Substitutions in a helical minibinder against a DUF1344 protein

The starting design is a 92-residue minibinder that lays its fourth and fifth helices across the strands and adjoining loops of its target, a DUF1344 domain-containing protein from Hyphomicrobiales. All structures here are predicted, and each outcome reflects a computed assessment of the interface rather than a measurement.

Target sequence: MIGLVGLCSLAGLQATSAHAASVTNQNGEPHTLAVTEDGVKSELVVGAGETLTFCLTGCFITLPNGDRAALAGPESVELVGDGAIINR

Starting binder sequence: SPLATISAVRELGRRGLSIEETVEALEILIMAVEREGSRRVVREAIEAAKELVKRNFSEAEVEELSELKEDDPEVVIQYLEFFRMKLRKRLQ

Predicted structure:
Amino acid sequence: MIGLVGLCSLAGLQATSAHAASVTNQNGEPHTLAVTEDGVKSELVVGAGETLTFCLTGCFITLPNGDRAALAGPESVELVGDGAIINR
Amino acid sequence: SPLATISAVRELGRRGLSIEETVEALEILIMAVEREGSRRVVREAIEAAKELVKRNFSEAEVEELSELKEDDPEVVIQYLEFFRMKLRKRLQ
């Protein structure tokens, strides 16, 4: 009497986002952030009104206006105009 | 004296420091910039930080320091604190 329990569903390594940042684009058009995370440079396109989770391990960002910031934890970034409000 | 302190930290970074020593060196740079945030102090702190972190971070990460403005000591401190935090996490 051997029951093989084939649960195929609990494979999820749920990434905790306790240190992830969020970005919300308050503008009416897409805006792009330059992001450097763990040595990997990328561009993050945030659609009008979109909220994304990013910066899972901390990162450097460059805003459309050229301003720079370092994000270490669960910051909330609000894109307004070509800049941002960063709530730490 | 902040410039002499920064110069000494930079020289130690060239020789190589342990991760723990690098954390302490970054703290010294942060305090120097907080005490005197002049353009020259800020510039020298950026260059010292690059020497301190280059053994433990990628070229792309180190180059983020090269993009900083000398007239914004608050942003420079934020970047130094970031590197210190990342290194402290490695010690845990």

The binder's Tyr79, Phe82 and Phe83 gather around target Phe60, with polar contacts nearby. Binder Glu64 and Glu67 form salt bridges with target Arg68, binder Lys86 pairs with target Asp38, and binder Gln78 hydrogen-bonds to the target's Arg88 and Ala70 backbone. Each step makes substitutions in the incumbent, the best binder so far, and is compared with it.

The first step, A25G with E81R, ranks far worse. Neither Ala25 in helix 2 nor Glu81 in helix 5 has a steady target contact, yet the variant cannot be placed with confidence. Glycine may destabilize its helix, or the charge reversal may be unfavorable, but the contacts offer no explanation.

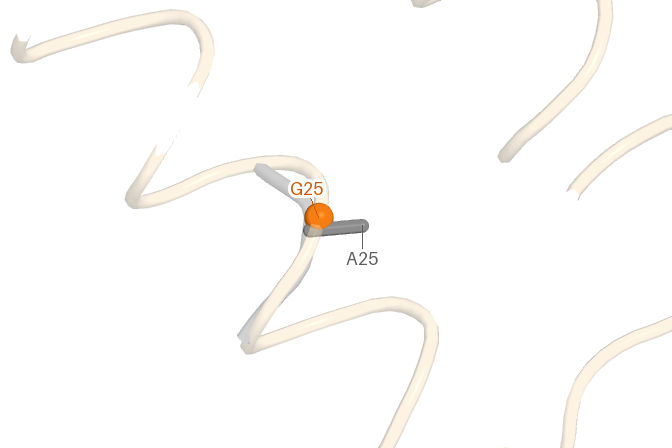
A25G is laid onto the incumbent's pose, with the old side chain gray and the new orange; target residues, blue in close-ups, are too distant to draw. Dashes in these pictures mark polar contacts in a single prediction; the text follows the consensus of the predictions, so the two can differ.

I28T with V75E ranks lower. Position 28, in helix 2, makes no steady target contact, and position 75, in helix 5, only grazes target Arg68 before and after. Elsewhere, binder Glu61 gains contact with target Phe60, but binder Glu67 loses its salt bridge and Gln78 its bond to the target backbone. These indirect losses may account for the decline.

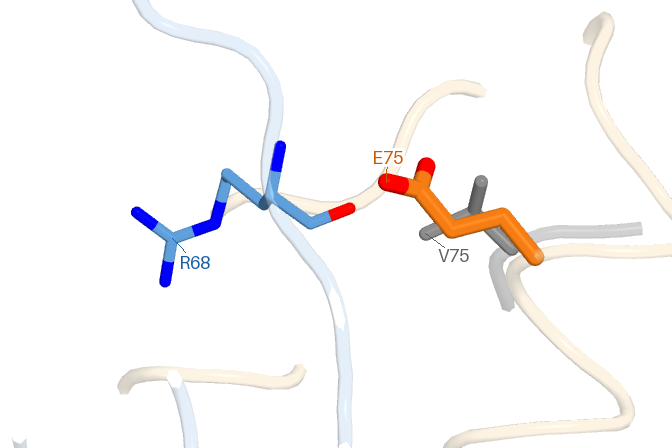
V75E is shown with target Arg68.

E24Q ranks far better and becomes the incumbent. This helix 2 substitution replaces an acid with a neutral amide of similar size. Neither residue touches the target consistently, so the contacts do not explain the gain; an effect on the binder's own charge balance is one possibility.

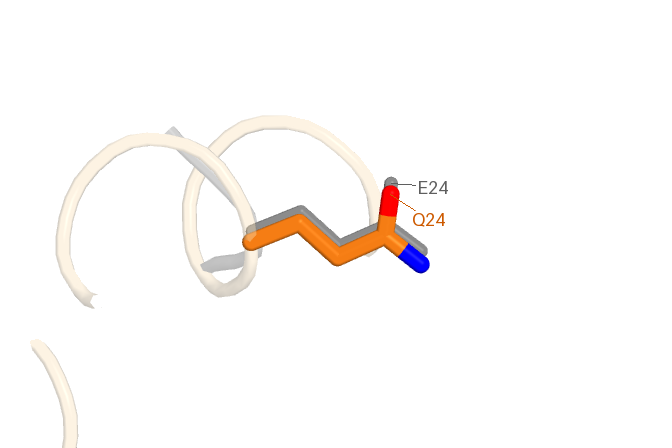
E24Q is shown, with no target residue near enough to draw.

Combining E64W with K89Q gives a design that ranks far lower. In the incumbent, Glu64 of helix 4 hydrogen-bonds to target Thr36, rests against Phe60 and pairs with Arg68, while Lys89 of helix 5 has no steady target partner. The variant has no reliable pose. Tryptophan cannot replace the salt bridge, which is a plausible cause, although K89Q may contribute.

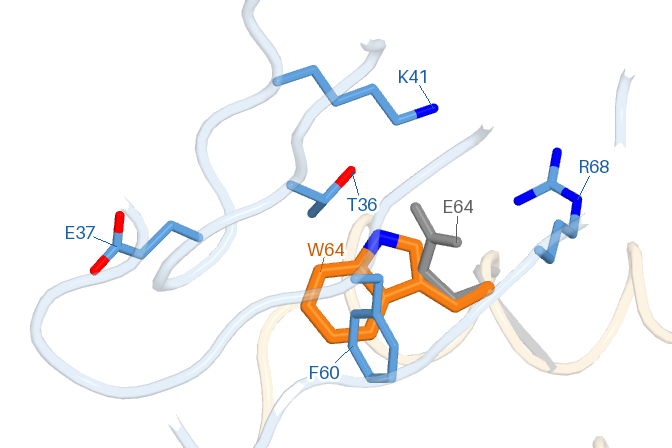
E64W is laid onto the incumbent's pose beside target Thr36, Glu37, Lys41, Phe60 and Arg68.

A60E with E67K, both in helix 4, ranks far worse. Glu60 keeps the alanine's contact with target Gly39 and also reaches Lys41. Lys67 still lies against target Arg68, but the salt bridge is gone and its positive charge sits near both Arg68 and Lys41. Repulsion is the likely problem.

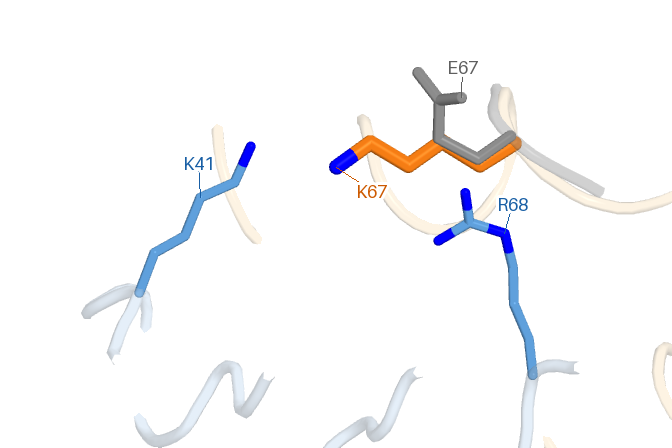
E67K is shown with target Lys41 and Arg68.

With F82M and F83E, the design ranks about the same, and the incumbent stays. Binder Phe82 covers target Gly58, Cys59, Phe60 and Ala70, and Phe83 also meets Phe60. Neither replacement holds a steady contact, and the binder sits differently. The tie therefore compares different arrangements and does not show that the rings are dispensable in the original one.

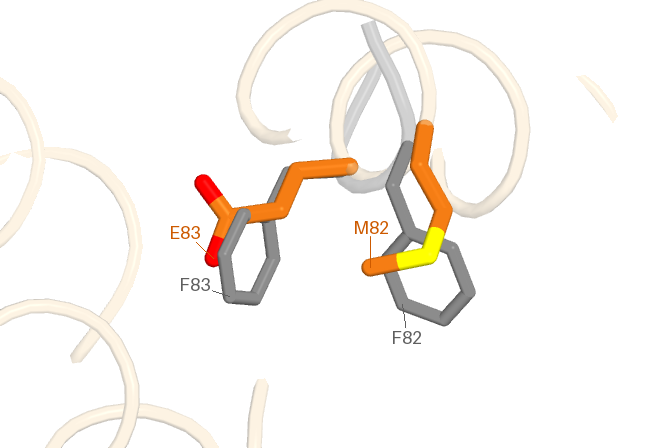
F82M and F83E are shown with the old binder laid onto the new pose and no target residue in drawing range.

E61Q with K86R ranks much lower. Binder Glu61, in helix 4, touches target Gly39 and the like-charged Asp38, while Lys86, in helix 5, pairs with Asp38 and hydrogen-bonds to the target's Thr57 backbone. Both substitutions are conservative, yet no confident placement emerges. Arginine's broader tip may fit the lysine's site poorly, but the two effects cannot be separated.

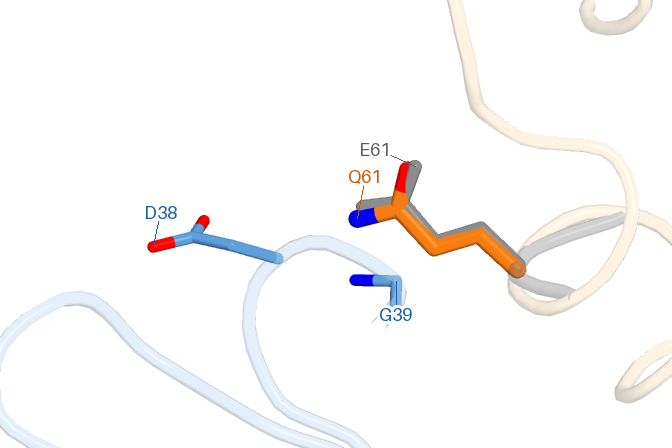
E61Q is laid onto the incumbent's pose beside target Asp38 and Gly39.

On its own, Q78V ranks far worse. Valine's short, nonpolar side chain cannot make the hydrogen bonds that Gln78 extends from helix 5 to the target's Ala70 backbone and Arg88, and the pose becomes uncertain. Since nothing else is substituted, this suggests that the glutamine helps hold the binder in place.

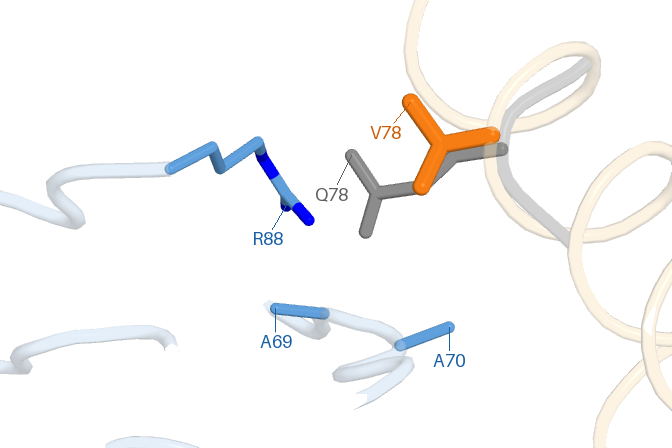
Q78V is shown with target Ala69, Ala70 and Arg88.

The next step, S58H with E61N, ranks far lower. In a binder loop, Ser58 only brushes target Gly39, whereas histidine lies against both Asp38 and Gly39. Asn61 removes the like-charge pairing with Asp38, hydrogen-bonds to the Gly39 backbone and meets target Phe60. These contacts look favorable and leave the drop unexplained.

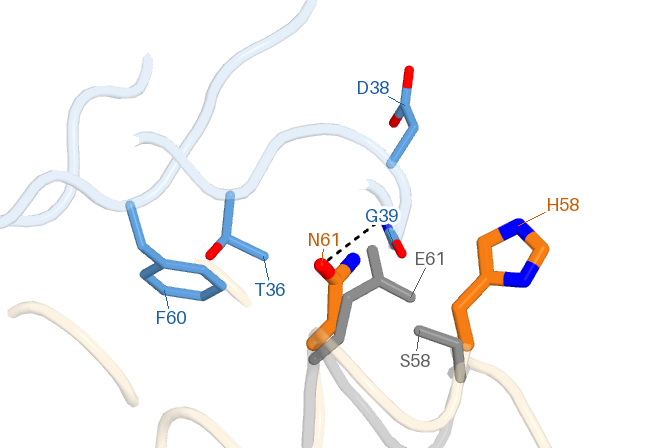
E61N and S58H are shown with target Thr36, Asp38, Gly39 and Phe60.

I6V with V9I ranks higher, and both join E24Q in the incumbent. These helix 1 positions have no steady target contact before or after. Shrinking one hydrophobic side chain and enlarging another may adjust the binder's internal packing, though the interface gives no evidence for this.

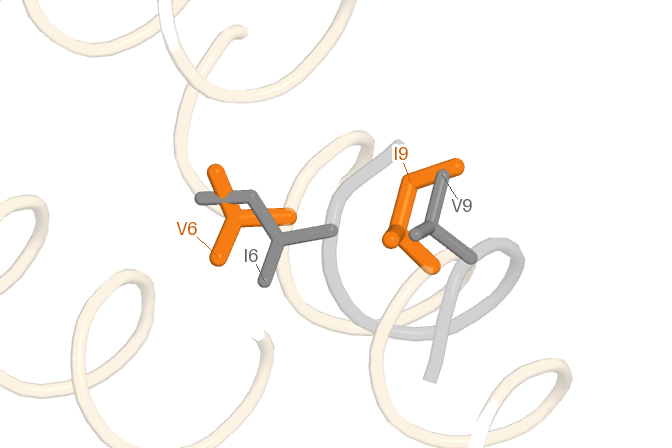
I6V and V9I are shown, with no target residue close enough to draw.

A25G with E61M ranks better, and both are carried forward. Position 25 still has no steady target contact. Met61 keeps the contacts with target Asp38 and Gly39, sheds the negative charge and reaches Phe60, while binder Phe82 loses touch with target Ala70. A flexible, nonpolar side chain plausibly suits a spot between an acid and an aromatic ring. Still, E61M is not tested alone, and the earlier pairs with neutral residues here rank far worse. The result does show that A25G, part of the first step, is tolerable in this setting.

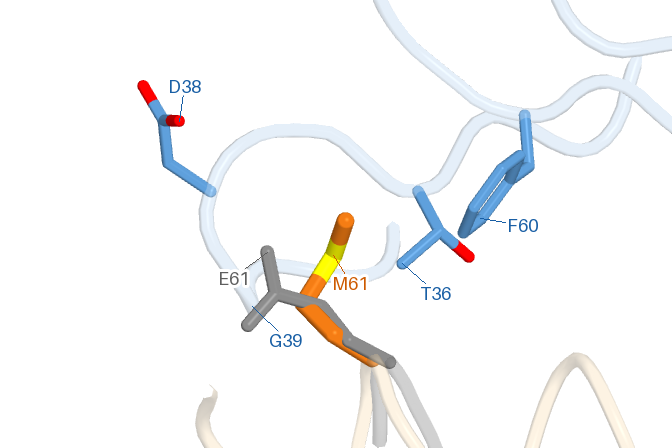
E61M is shown with target Thr36, Asp38, Gly39 and Phe60.

E64F ranks far lower. Phenylalanine can supply neither the hydrogen bond to target Thr36 nor the salt bridge to Arg68, and the prediction settles on no dependable pose. This single substitution strengthens the inference that the site needs glutamate's polar chemistry, despite its closeness to target Phe60.

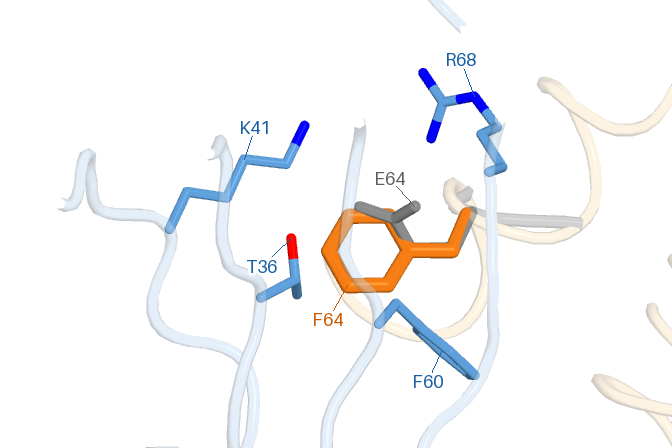
E64F is laid onto the incumbent's pose beside target Thr36, Lys41, Phe60 and Arg68.

Together, M61H and E67Y rank worse. His61 keeps target Asp38 and Phe60 as neighbors and trades Gly39 for Thr36 and Glu37. Tyr67 rests on target Arg68 but cannot form the glutamate's salt bridge. A new bridge between binder Glu63 and target Lys41 apparently does not make up for the changes.

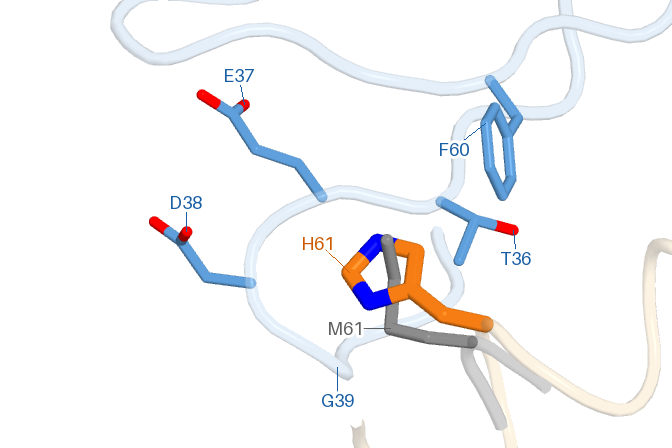
M61H is shown with target Thr36, Glu37, Asp38, Gly39 and Phe60.

F82W ranks about level with the incumbent and is not kept. The larger ring retains target Gly58, Cys59 and Phe60, reaches Ala70 and hydrogen-bonds to the Leu71 backbone. Binder Met61 also gains contact with target Thr36, but binder Lys86 loses its salt bridge to Asp38. The gains and the loss may cancel.

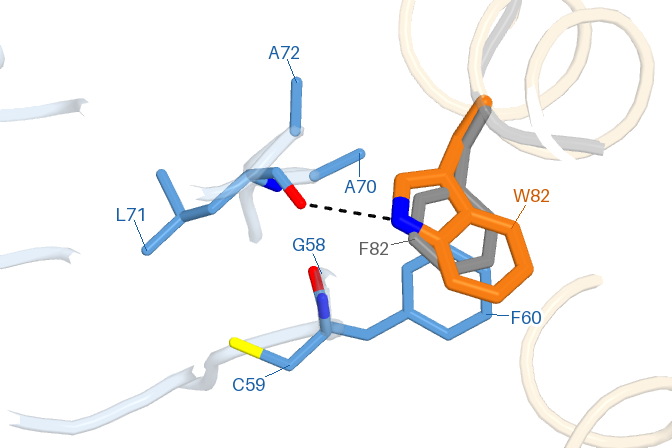
F82W is shown with target Gly58, Cys59, Phe60, Ala70, Leu71 and Ala72.

E64T with F82M ranks much worse. Threonine is short and uncharged, so it cannot pair with target Arg68, and methionine removes the ring lying over target Gly58, Cys59 and Phe60. The binder can no longer be positioned reliably. This fits the other replacements of Glu64, although F82M may share responsibility.

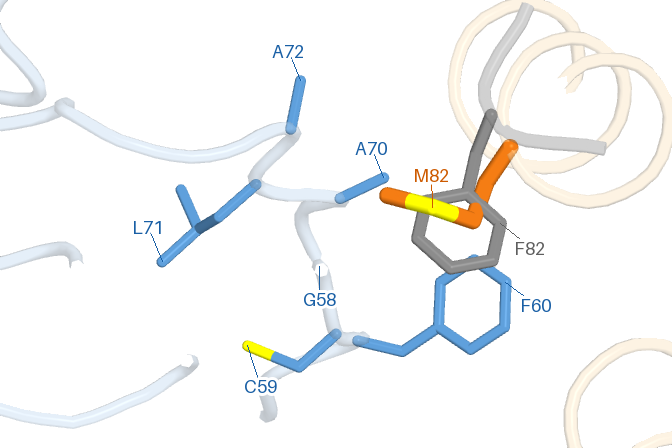
F82M is shown with target Gly58, Cys59, Phe60, Ala70, Leu71 and Ala72.

The variant carrying F82Y and K86T ranks lower. Tyr82 keeps target Gly58 and Phe60 but loses Cys59. Thr86 makes neither of the lysine's links to target Asp38 and Thr57, and binder Met85 comes away from target Ala72. This end of helix 5 appears less well attached.

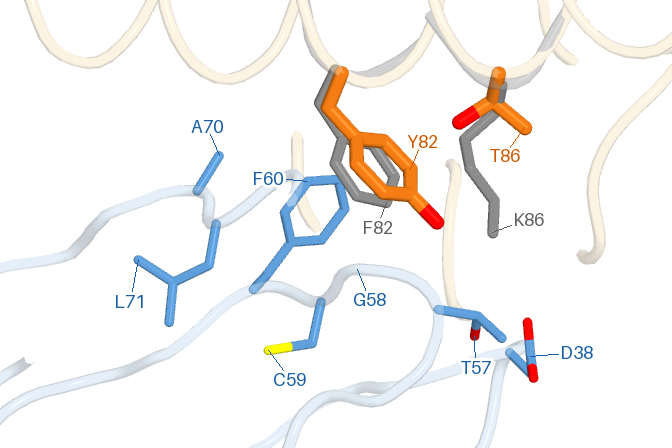
F82Y and K86T are shown with target Asp38, Thr57, Gly58, Cys59, Phe60, Ala70 and Leu71.

Q78F with F82L ranks far worse. The binder adopts another pose, in which neither new residue steadily touches the target. Losing the hydrogen bonds of Gln78 is a reasonable explanation, given Q78V, but the aromatic contacts of Phe82 disappear at the same time.

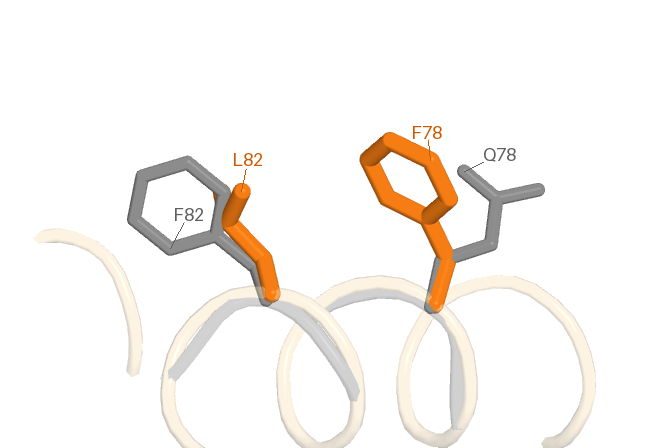
F82L and Q78F are shown with the old binder laid onto the new pose and no target residue near enough to draw.

With M61L and L68D, the design ranks much lower. In the incumbent, Met61 lies against target Asp38, Gly39 and Phe60, and the binder's loop residue Leu68 just skims target Arg68. The pose changes, and neither replacement keeps a steady contact. Leucine's branching may fit poorly, or aspartate may disturb the loop.

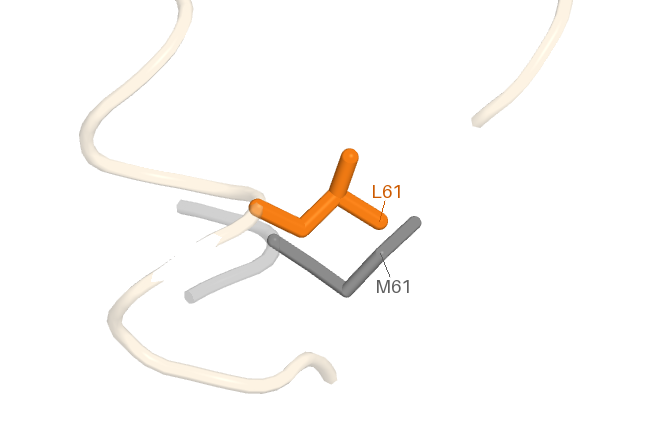
M61L is shown with the old binder laid onto the new pose and no target residue in drawing range.

Y79K with K86N ranks worse. Tyr79, in helix 5, spreads over target Phe60, Arg68, Ala69 and Ala70, while binder Lys86 holds target Asp38 and Thr57. The variant sits differently, with neither new residue engaged. Lysine is probably a poor substitute for a ring beside a positive arginine, and asparagine cannot supply a salt bridge.

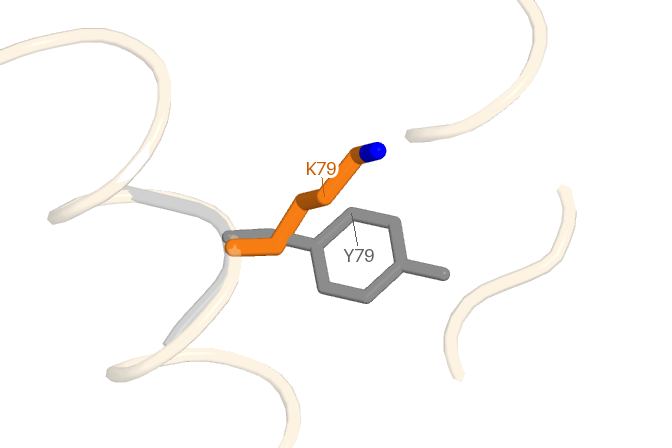
Y79K is shown with the old binder laid onto the new pose and no target residue close enough to draw.

The best design overall carries I6V, V9I, E24Q, A25G and E61M. It ranks far better than the start, and its interface is predicted with confidence. Of the substituted residues, only Met61 steadily contacts the target, so much of the improvement is not explained by direct contacts.

Final binder sequence: SPLATVSAIRELGRRGLSIEETVQGLEILIMAVEREGSRRVVREAIEAAKELVKRNFSEAMVEELSELKEDDPEVVIQYLEFFRMKLRKRLQ

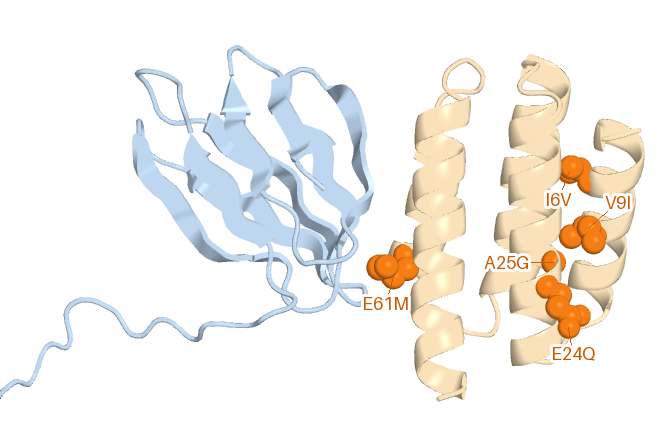
The final complex shows the target in pale blue and the binder in pale orange, with side chains that differ from the start as orange spheres.

The predictions favor a binder that surrounds target Phe60 with aromatic and nonpolar side chains: Tyr79, Phe82, Phe83 and, more tentatively, Met61. Tryptophan serves about as well at position 82. The clearest polar preferences, each supported by a single substitution, are glutamate at 64, facing target Thr36 and Arg68, and glutamine at 78, facing target Ala70 and Arg88. Paired substitutions also point to an acid at 67 for target Arg68 and a lysine at 86 for target Asp38 and Thr57. The predictions argue against hydrophobic replacements at 64 or 78, short neutral side chains at 86, and positive charge beside the target's Lys41 and Arg68.